# Mutating a minibinder against pyridoxamine 5'-phosphate oxidase

The target was pyridoxamine 5'-phosphate oxidase from Microbacteriaceae.

Target sequence: MVLDPHERASVVAFLRDHGRGVVATVSPDGSPEAALVGLVALDDGSILFNAFASSRKVANLRVQPAIALVVGTSGDVTLQIEGTAALAPLDRRDALGEEFLRHAPGSRVHDEAIALIVVTPQWVRCYDASTAPSVSAEARWDRGILPSD

Starting binder sequence: SKNLSKAEKQAALDEFAAKARAFERKNAGKKKLSEAAKKELTAILKELKRKTGLEGVKELDRVLEIFMDEWGSPGESLEDFLDAVEQIVMAHN

The two are predicted to dock like this:
């Protein structure tokens, strides 16, 4: 499947193929903070990750939900995502945790010390340097329903 | 618990982080930790707890347990573990 920011399924497939990415959060004083995390993409384009509830990235997201992601840092194809993130709502946490486990079966995601985070993408950019010339494309995901192939 | 300065806590955390990174290099590529390796990392955390007066803080033990249980899994990282330990230590006065 060719990576295309207008095609949600291609973005989900790319995320699932890589399984990890760099997330950037904003500290209370406005400073950017970044960390490498394991990622689980859902069919609807939402992205899950977990982290220790006591970590800085979780503390940051409790105050400022803005988040950015970069995936594919070791290859010629890079995915950039900007959006919002929040702790999974209590009434959805068990179901989302089970979904996380289906893709990451060794995870301790249901442990009380683990926060499960849901990322909602709003802007997606793909950069492909595997060819000459390189190809760049981007799409907004927050302005209604985007066409998918 | 001790009344350490922020700088004293950070010095203990830096020493802990250096030892944890050396532990990770020593055990790189292993899919599971041996019991001897688990005891080694537990002793490293115990020293941090002793230096910071946090011997009674069970949250540190739980974070370590989760990190060791998830060793070799793609979703867990030394960076997340070290960050969690730092935040717990800095939150205790």
């Amino acid at each position: 499947m060719v990576l295309d920011p207008h095609e949600r399924a291609s973005v989900v497939a790319f995320l699932r193929d890589h399984g990890r990415g760099v997330v950037a959060t904003v500290s209370p004083d406005g400073s950017p903070e970044a960390a490498l995390v394991g990622l689980v993409a859902l069919d609807d384009g939402s992205i899950l990750f977990n982290a220790f509830a006591s970590s800085r990235k979780v503390a940051n997201l409790r105050v400022q939900p803005a988040i950015a992601l970069v995936v594919g840092t070791s290859g010629d194809v890079t995915l950039q995502i900007e959006g919002t993130a929040a702790l999974a709502p209590l009434d959805r946490r068990d179901a989302l945790g089970e979904e996380f486990l289906r893709h990451a079966p060794g995870s301790r995601v249901h442990d009380e010390a683990i926060a499960l985070i849901v990322v909602t993408p709003q802007w997606v950019r793909c950069y492909d340097a595997s060819t000459a010339p390189s190809v760049s494309a981007e799409a907004r995901w927050d302005r209604g329903i985007l066409p998918s192939d | 618990s001790k009344n350490l300065s922020k700088a004293e806590k950070q010095a203990a955390l830096d020493e802990f982080a250096a030892k944890a990174r050396a532990f990770e290099r020593k055990n790189a590529g292993k899919k599971k930790l041996s019991e001897a390796a688990k005891k080694e990392l537990t002793a490293i955390l115990k020293e941090l707890k002793r230096k910071t007066g946090l011997e009674g803080v069970k949250e540190l033990d739980r974070v370590l347990e989760i990190f060791m249980d998830e060793w070799g899994s793609p979703g867990e990282s030394l960076e997340d573990f070290l960050d969690a330990v730092e935040q717990i230590v800095m939150a205790h006065n």

All structures and effects on binding described here were predicted by computation, and none was measured.

1. The first variant carried Gln87→Asn in helix 4 of the binder, where the glutamine had rested against the target's loop residues Ser54 and Ser55. Predicted affinity fell, and the starting design was kept. Asn87 formed a hydrogen bond to the backbone of target Ser54 but gave up the packing, while binder Asp80 lost its hold on target Ala51 and Phe52. An amide shorter by one carbon may have reached the loop only by shifting the helix.

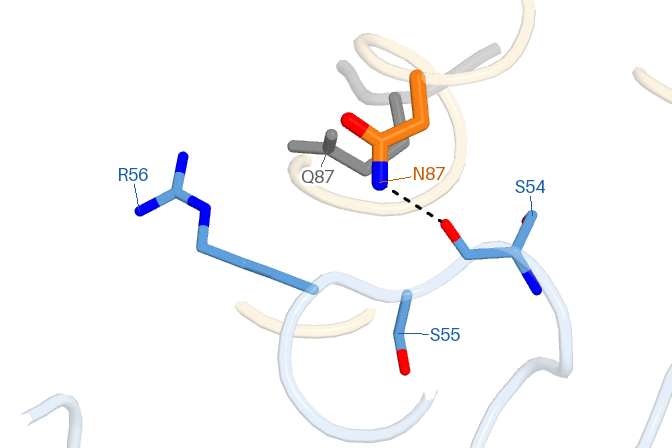
Gln87→Asn beside target Ser54, Ser55 and Arg56, with the old side chain in gray, the new one in orange and target residues in blue. Each close-up shows one of several predicted models, with close polar atoms joined by dashes; some don't hold up in repeat predictions, and the text doesn't count them.

2. Glu70→Asp + Ile88→Met altered two binder helices together. In helix 3, Glu70 had lain against target Ser107 and Arg108 and hydrogen-bonded to the Arg108 backbone; in helix 4, Ile88 had only grazed target Ser54. The pair was far inferior by the score and was dropped. The binder could no longer be placed on the target with confidence. Aspartate may have been too short to reach the backbone, but neither mutation was tested alone.

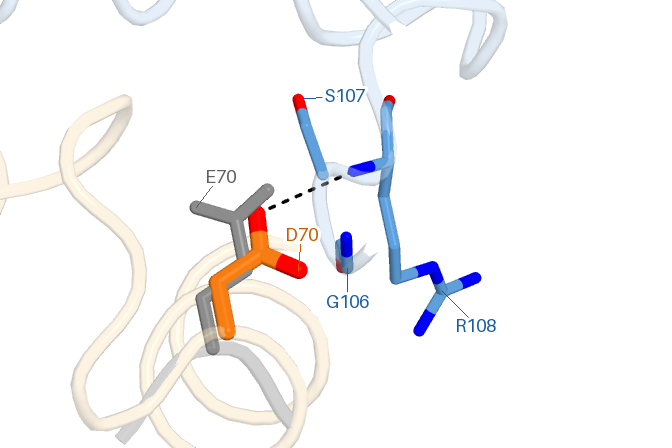
Glu70→Asp is shown with target Gly106, Ser107 and Arg108.

3. Gly75→Asp added a side chain to the binder loop between helices 3 and 4, where glycine had made only marginal contact with target Arg20. The mutation was predicted to improve binding, and this became the best design so far. Asp75 hydrogen-bonded to target Asn50 and Ser107 and packed against Phe100 and Ser107. Its carboxylate probably helped anchor the loop by reaching polar groups that glycine could not.

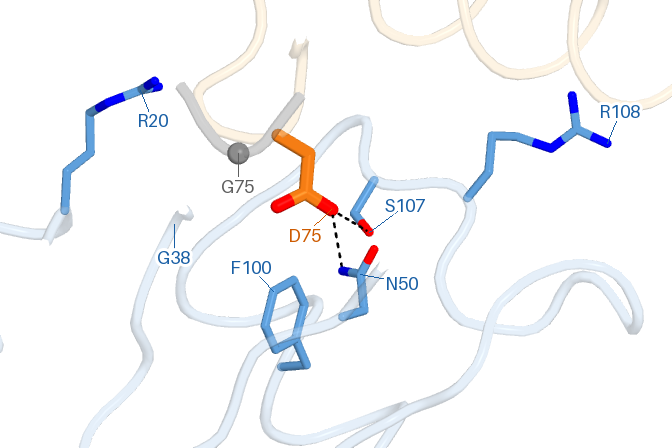
Gly75→Asp among target Arg20, Asn50, Phe100 and Ser107.

4. With Asp75 in place, Asp69→Gln + Asp80→Val removed two negative charges from the binder. Asp69, in helix 3, had formed a salt bridge with target Arg108 and leaned against it. Asp80, in helix 4, had touched target Ala51 and Phe52, hydrogen-bonded to the Phe52 backbone and paired with Lys57. Predicted affinity fell sharply, so both aspartates stayed. No reliable model of the complex emerged. Neither replacement could form a salt bridge, a plausible cause, although their separate costs remained unknown.

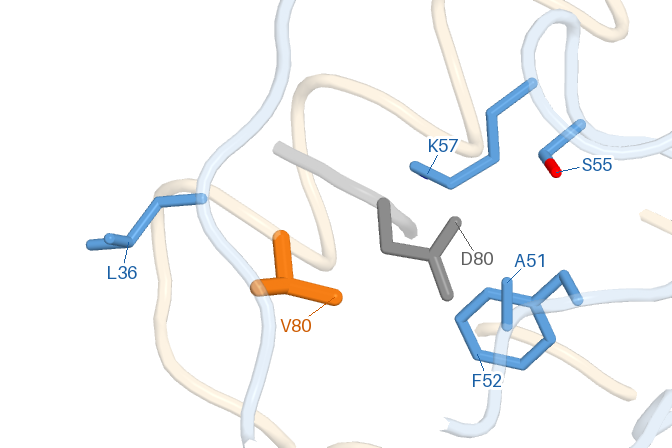
Asp80→Val is shown with target Ala51, Phe52 and Lys57.

5. Val63→Ile enlarged a hydrophobic residue of binder helix 3 that sat against target Phe52. Predicted affinity was essentially unchanged, and the best design so far kept its valine. Ile63 met the same aromatic ring, and binder Phe81 also came into contact with it. The site apparently had room for an extra carbon, but the added packing brought no clear benefit.

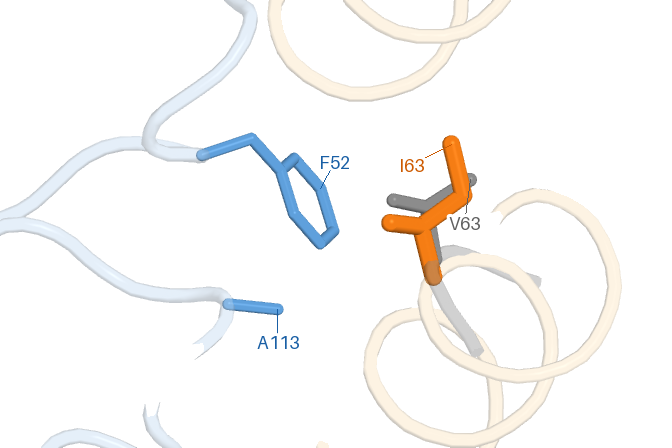
Val63→Ile near target Phe52 and Ala113.

6. Asp80→Gln put a longer, neutral side chain where the binder's aspartate had engaged target Ala51, Phe52 and Lys57. This was predicted to impair binding severely and was not kept. Gln80 traded those contacts for a hydrogen bond to the backbone of target Leu36. Binder Glu65 gained a salt bridge with target Arg108, but binder Asp75 lost its hydrogen bonds to target Asn50 and Ser107 and its packing on Phe100. The change in charge and length seemed to disturb the neighbouring binder loop as well.

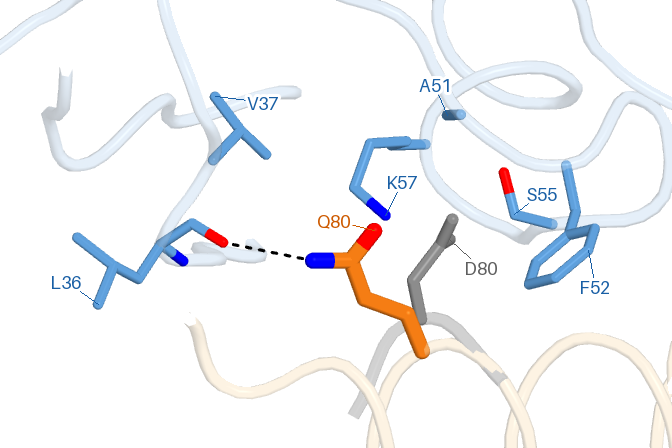
Asp80→Gln with target Leu36, Ala51, Phe52 and Lys57.

7. Asp80→Tyr placed an aromatic ring at the same binder position, replacing the carboxylate that linked the target's Phe52 backbone and Lys57. By the score, the variant was greatly inferior, and Asp80 remained. The prediction gave no trustworthy bound arrangement. Together with the glutamine result, this suggested that the ability to hydrogen-bond was not enough, and that the site favored a small, negatively charged group.

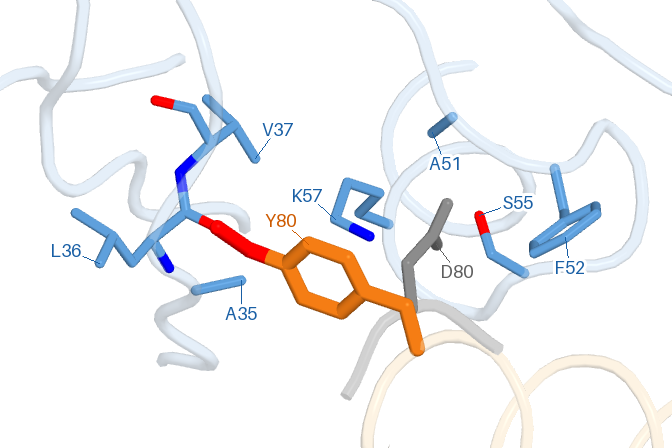
Asp80→Tyr amid target Leu36, Val37, Phe52 and Lys57.

8. Glu86→Trp changed a residue in binder helix 4 that had paired with target Arg56 in the starting design but had no consistent partner in the best design so far. A large fall in predicted affinity followed, and the mutation was discarded. The binder's placement became uncertain, so contacts could not explain the result. Exchanging an acid for a bulky ring near the positively charged arginine may have been unfavorable even without a persistent salt bridge.

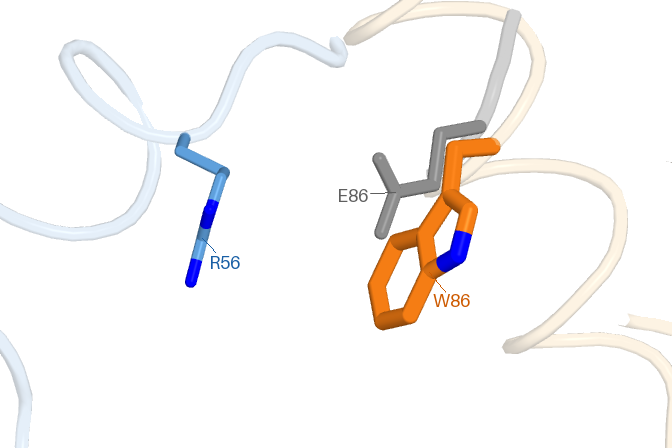
Glu86→Trp and the target's Arg56.

9. Ala84→Asn replaced a methyl group on binder helix 4 that had nestled against target Phe52. The change was predicted to impair binding greatly, and alanine was retained. No dependable complex was obtained. The larger amide probably crowded the ring, or was buried where it could find no hydrogen-bond partner to replace water.

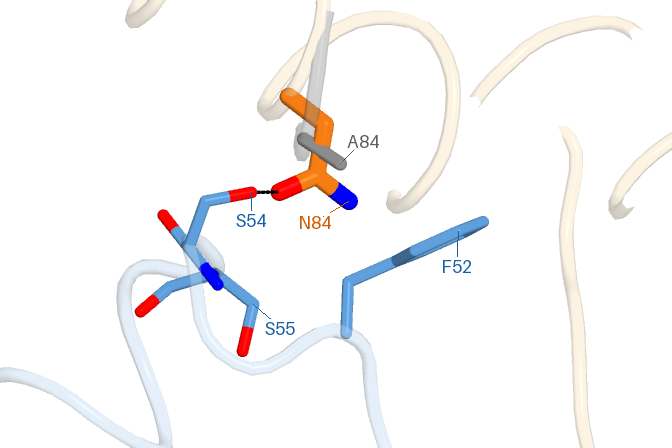
Ala84→Asn beside target Phe52, Ser54 and Ser55.

10. Asp83→Glu lengthened an acid in binder helix 4. The aspartate had packed against target Ser55 and Arg56, holding the arginine through both a salt bridge and a hydrogen bond to its backbone. The variant proved far inferior by the score and was set aside. Glu83 preserved the Arg56 interactions but no longer touched Ser55, and binder Asp80 lost its packing and backbone hydrogen bond at target Ala51 and Phe52. The extra carbon likely displaced the helix, so conserving charge did not conserve the fit.

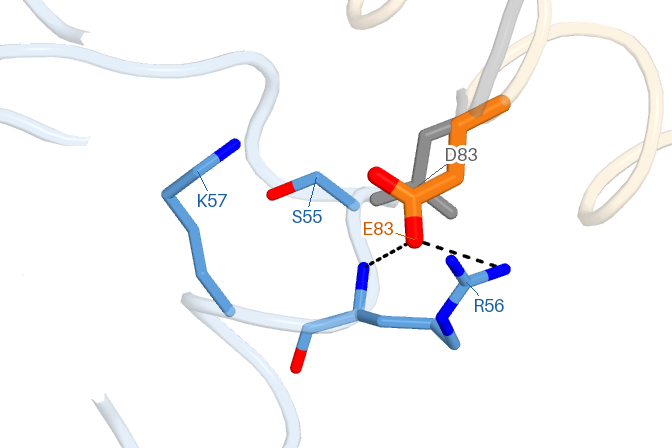
Asp83→Glu alongside target Ser55, Arg56 and Lys57.

11. Val63→Lys introduced a long, positively charged side chain where the binder's valine had contacted target Phe52. Predicted affinity fell steeply, leaving the best design so far as it was. The modelled complex was too uncertain to interpret. Since isoleucine had been tolerated here, the likely problem was the lysine's length or the cost of burying its charge in a hydrophobic contact.

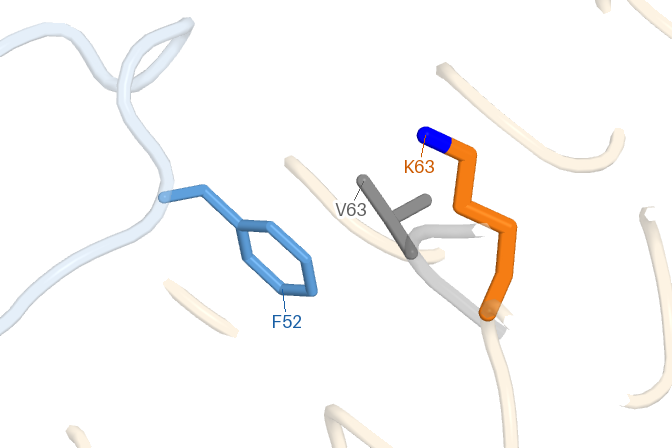
Val63→Lys next to target Phe52.

12. Glu76→His changed the binder loop next to Asp75, at a residue that had merely brushed target Arg20. Predicted affinity rose, and His76 was carried forward. The histidine hydrogen-bonded to target Asn50 and packed against Ala51 and Phe52. Binder Pro74 exchanged its backbone hydrogen bond to target Arg20 for packing on Arg20 and Gly38, while binder Asp75 let go of target Ser107. A ring with polar nitrogens seemed well suited to a spot where an amide adjoined nonpolar side chains.

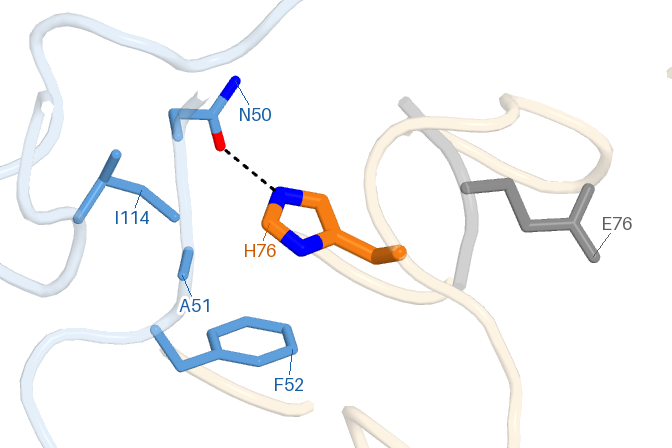
Glu76→His with target Asn50, Ala51, Phe52 and Ile114.

13. His76→Leu substituted a purely hydrophobic side chain for the binder histidine that contacted target Asn50, Ala51 and Phe52. The result was inferior by the score, so histidine stayed. Leu76 lay against target Phe52 and Ile114 but could not hydrogen-bond to Asn50. Binder Asp80 gained packing on target Phe52, and binder Pro74 lost contact with target Gly38. Nonpolar contact alone apparently did not make up for the histidine's polar interaction.

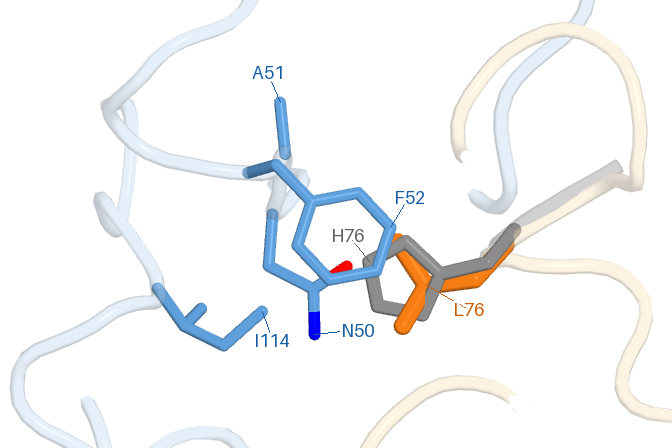
His76→Leu with target Asn50, Ala51, Phe52 and Ile114.

14. Val63→Ile + Met68→Ala combined two mutations in binder helix 3. Val63 had rested on target Phe52, whereas Met68 had no persistent contact with the target. Together they were predicted to improve binding, and both entered the best design so far. Ile63 still touched Phe52, and Ala68 found no regular partner. Binder Phe81 again joined the packing on target Phe52, and binder Glu59 gained a hydrogen bond to target Ser54. The helices may have settled differently, but neither mutation could be given the credit: isoleucine alone had been neutral before His76 was present, and Met68→Ala was never tested separately.

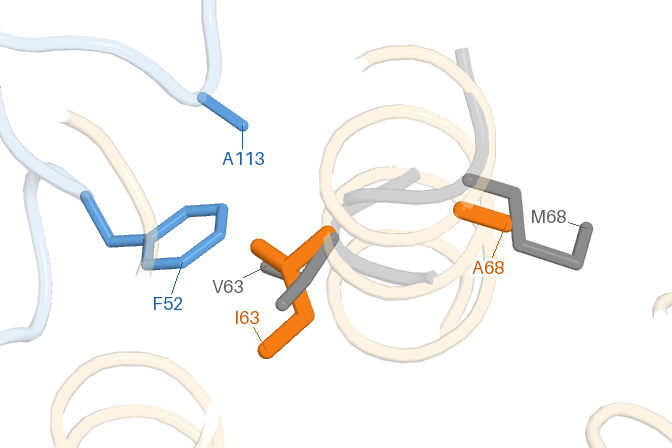
Val63→Ile + Met68→Ala, shown with target Phe52 and Ala113.

15. Gln87→His put a ring in binder helix 4 where the glutamine now lay against target Ser54 and Arg56. Predicted affinity fell by a wide margin, and the mutation was rejected. His87 touched Ser54 and hydrogen-bonded to its backbone but lost Arg56. Farther away, binder Glu65 and Pro74 lost their packing on target Arg108 and Gly38, respectively. As with asparagine, a new bond to the Ser54 backbone came with losses elsewhere, suggesting that glutamine's reach and flexibility let the binder sit better.

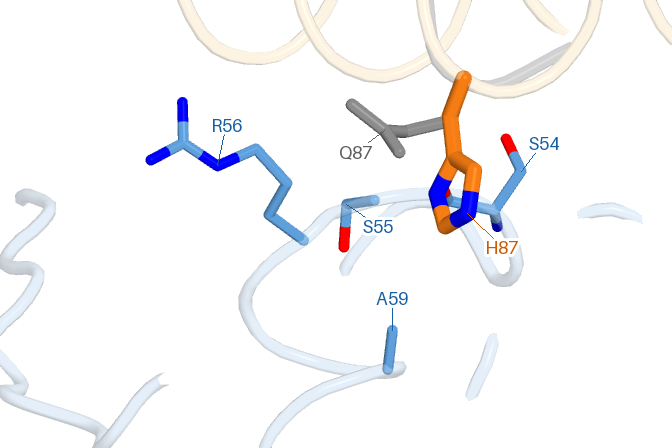
Gln87→His near target Ser54, Ser55 and Arg56.

The best design overall was variant 14, which carried Val63→Ile + Met68→Ala + Gly75→Asp + Glu76→His. It was far superior to the starting design by the score, and its interface was predicted with confidence.

Final binder sequence: SKNLSKAEKQAALDEFAAKARAFERKNAGKKKLSEAAKKELTAILKELKRKTGLEGVKELDRILEIFADEWGSPDHSLEDFLDAVEQIVMAHN

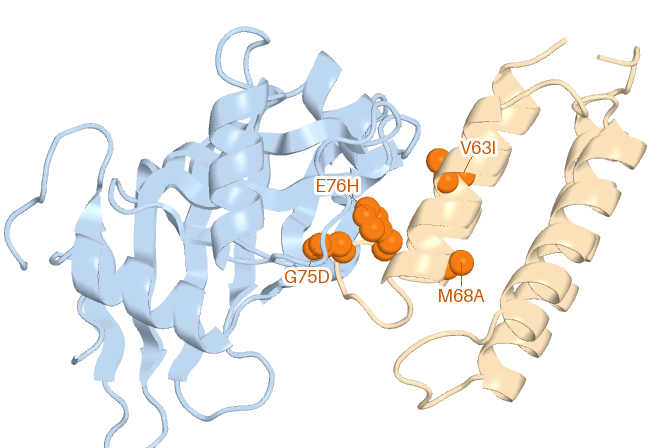
The whole final complex, with the target in pale blue, the binder in pale orange and the side chains that differ from the start as orange spheres.

The predictions favored a binder that surrounded target Phe52 with nonpolar side chains, here Ile63, Ile66, Phe81 and the small Ala84. Acidic binder residues met the basic residues around this patch: Glu65 and Asp69 paired with target Arg108, Asp80 with target Lys57, and Asp83 with target Arg56, while binder Glu70 bonded to the Arg108 backbone. The gains traceable to single mutations came from the binder loop, where aspartate at 75 and histidine at 76 replaced weakly engaged residues and hydrogen-bonded to target Asn50.

Along binder helix 4, the predictions preferred the short aspartate at 80 and 83 and glutamine at 87, and even similar side chains there were accompanied by lost contacts elsewhere. They disfavored lysine at 63 and asparagine at 84, both facing target Phe52, as well as neutral replacements at 80 and tryptophan at 86.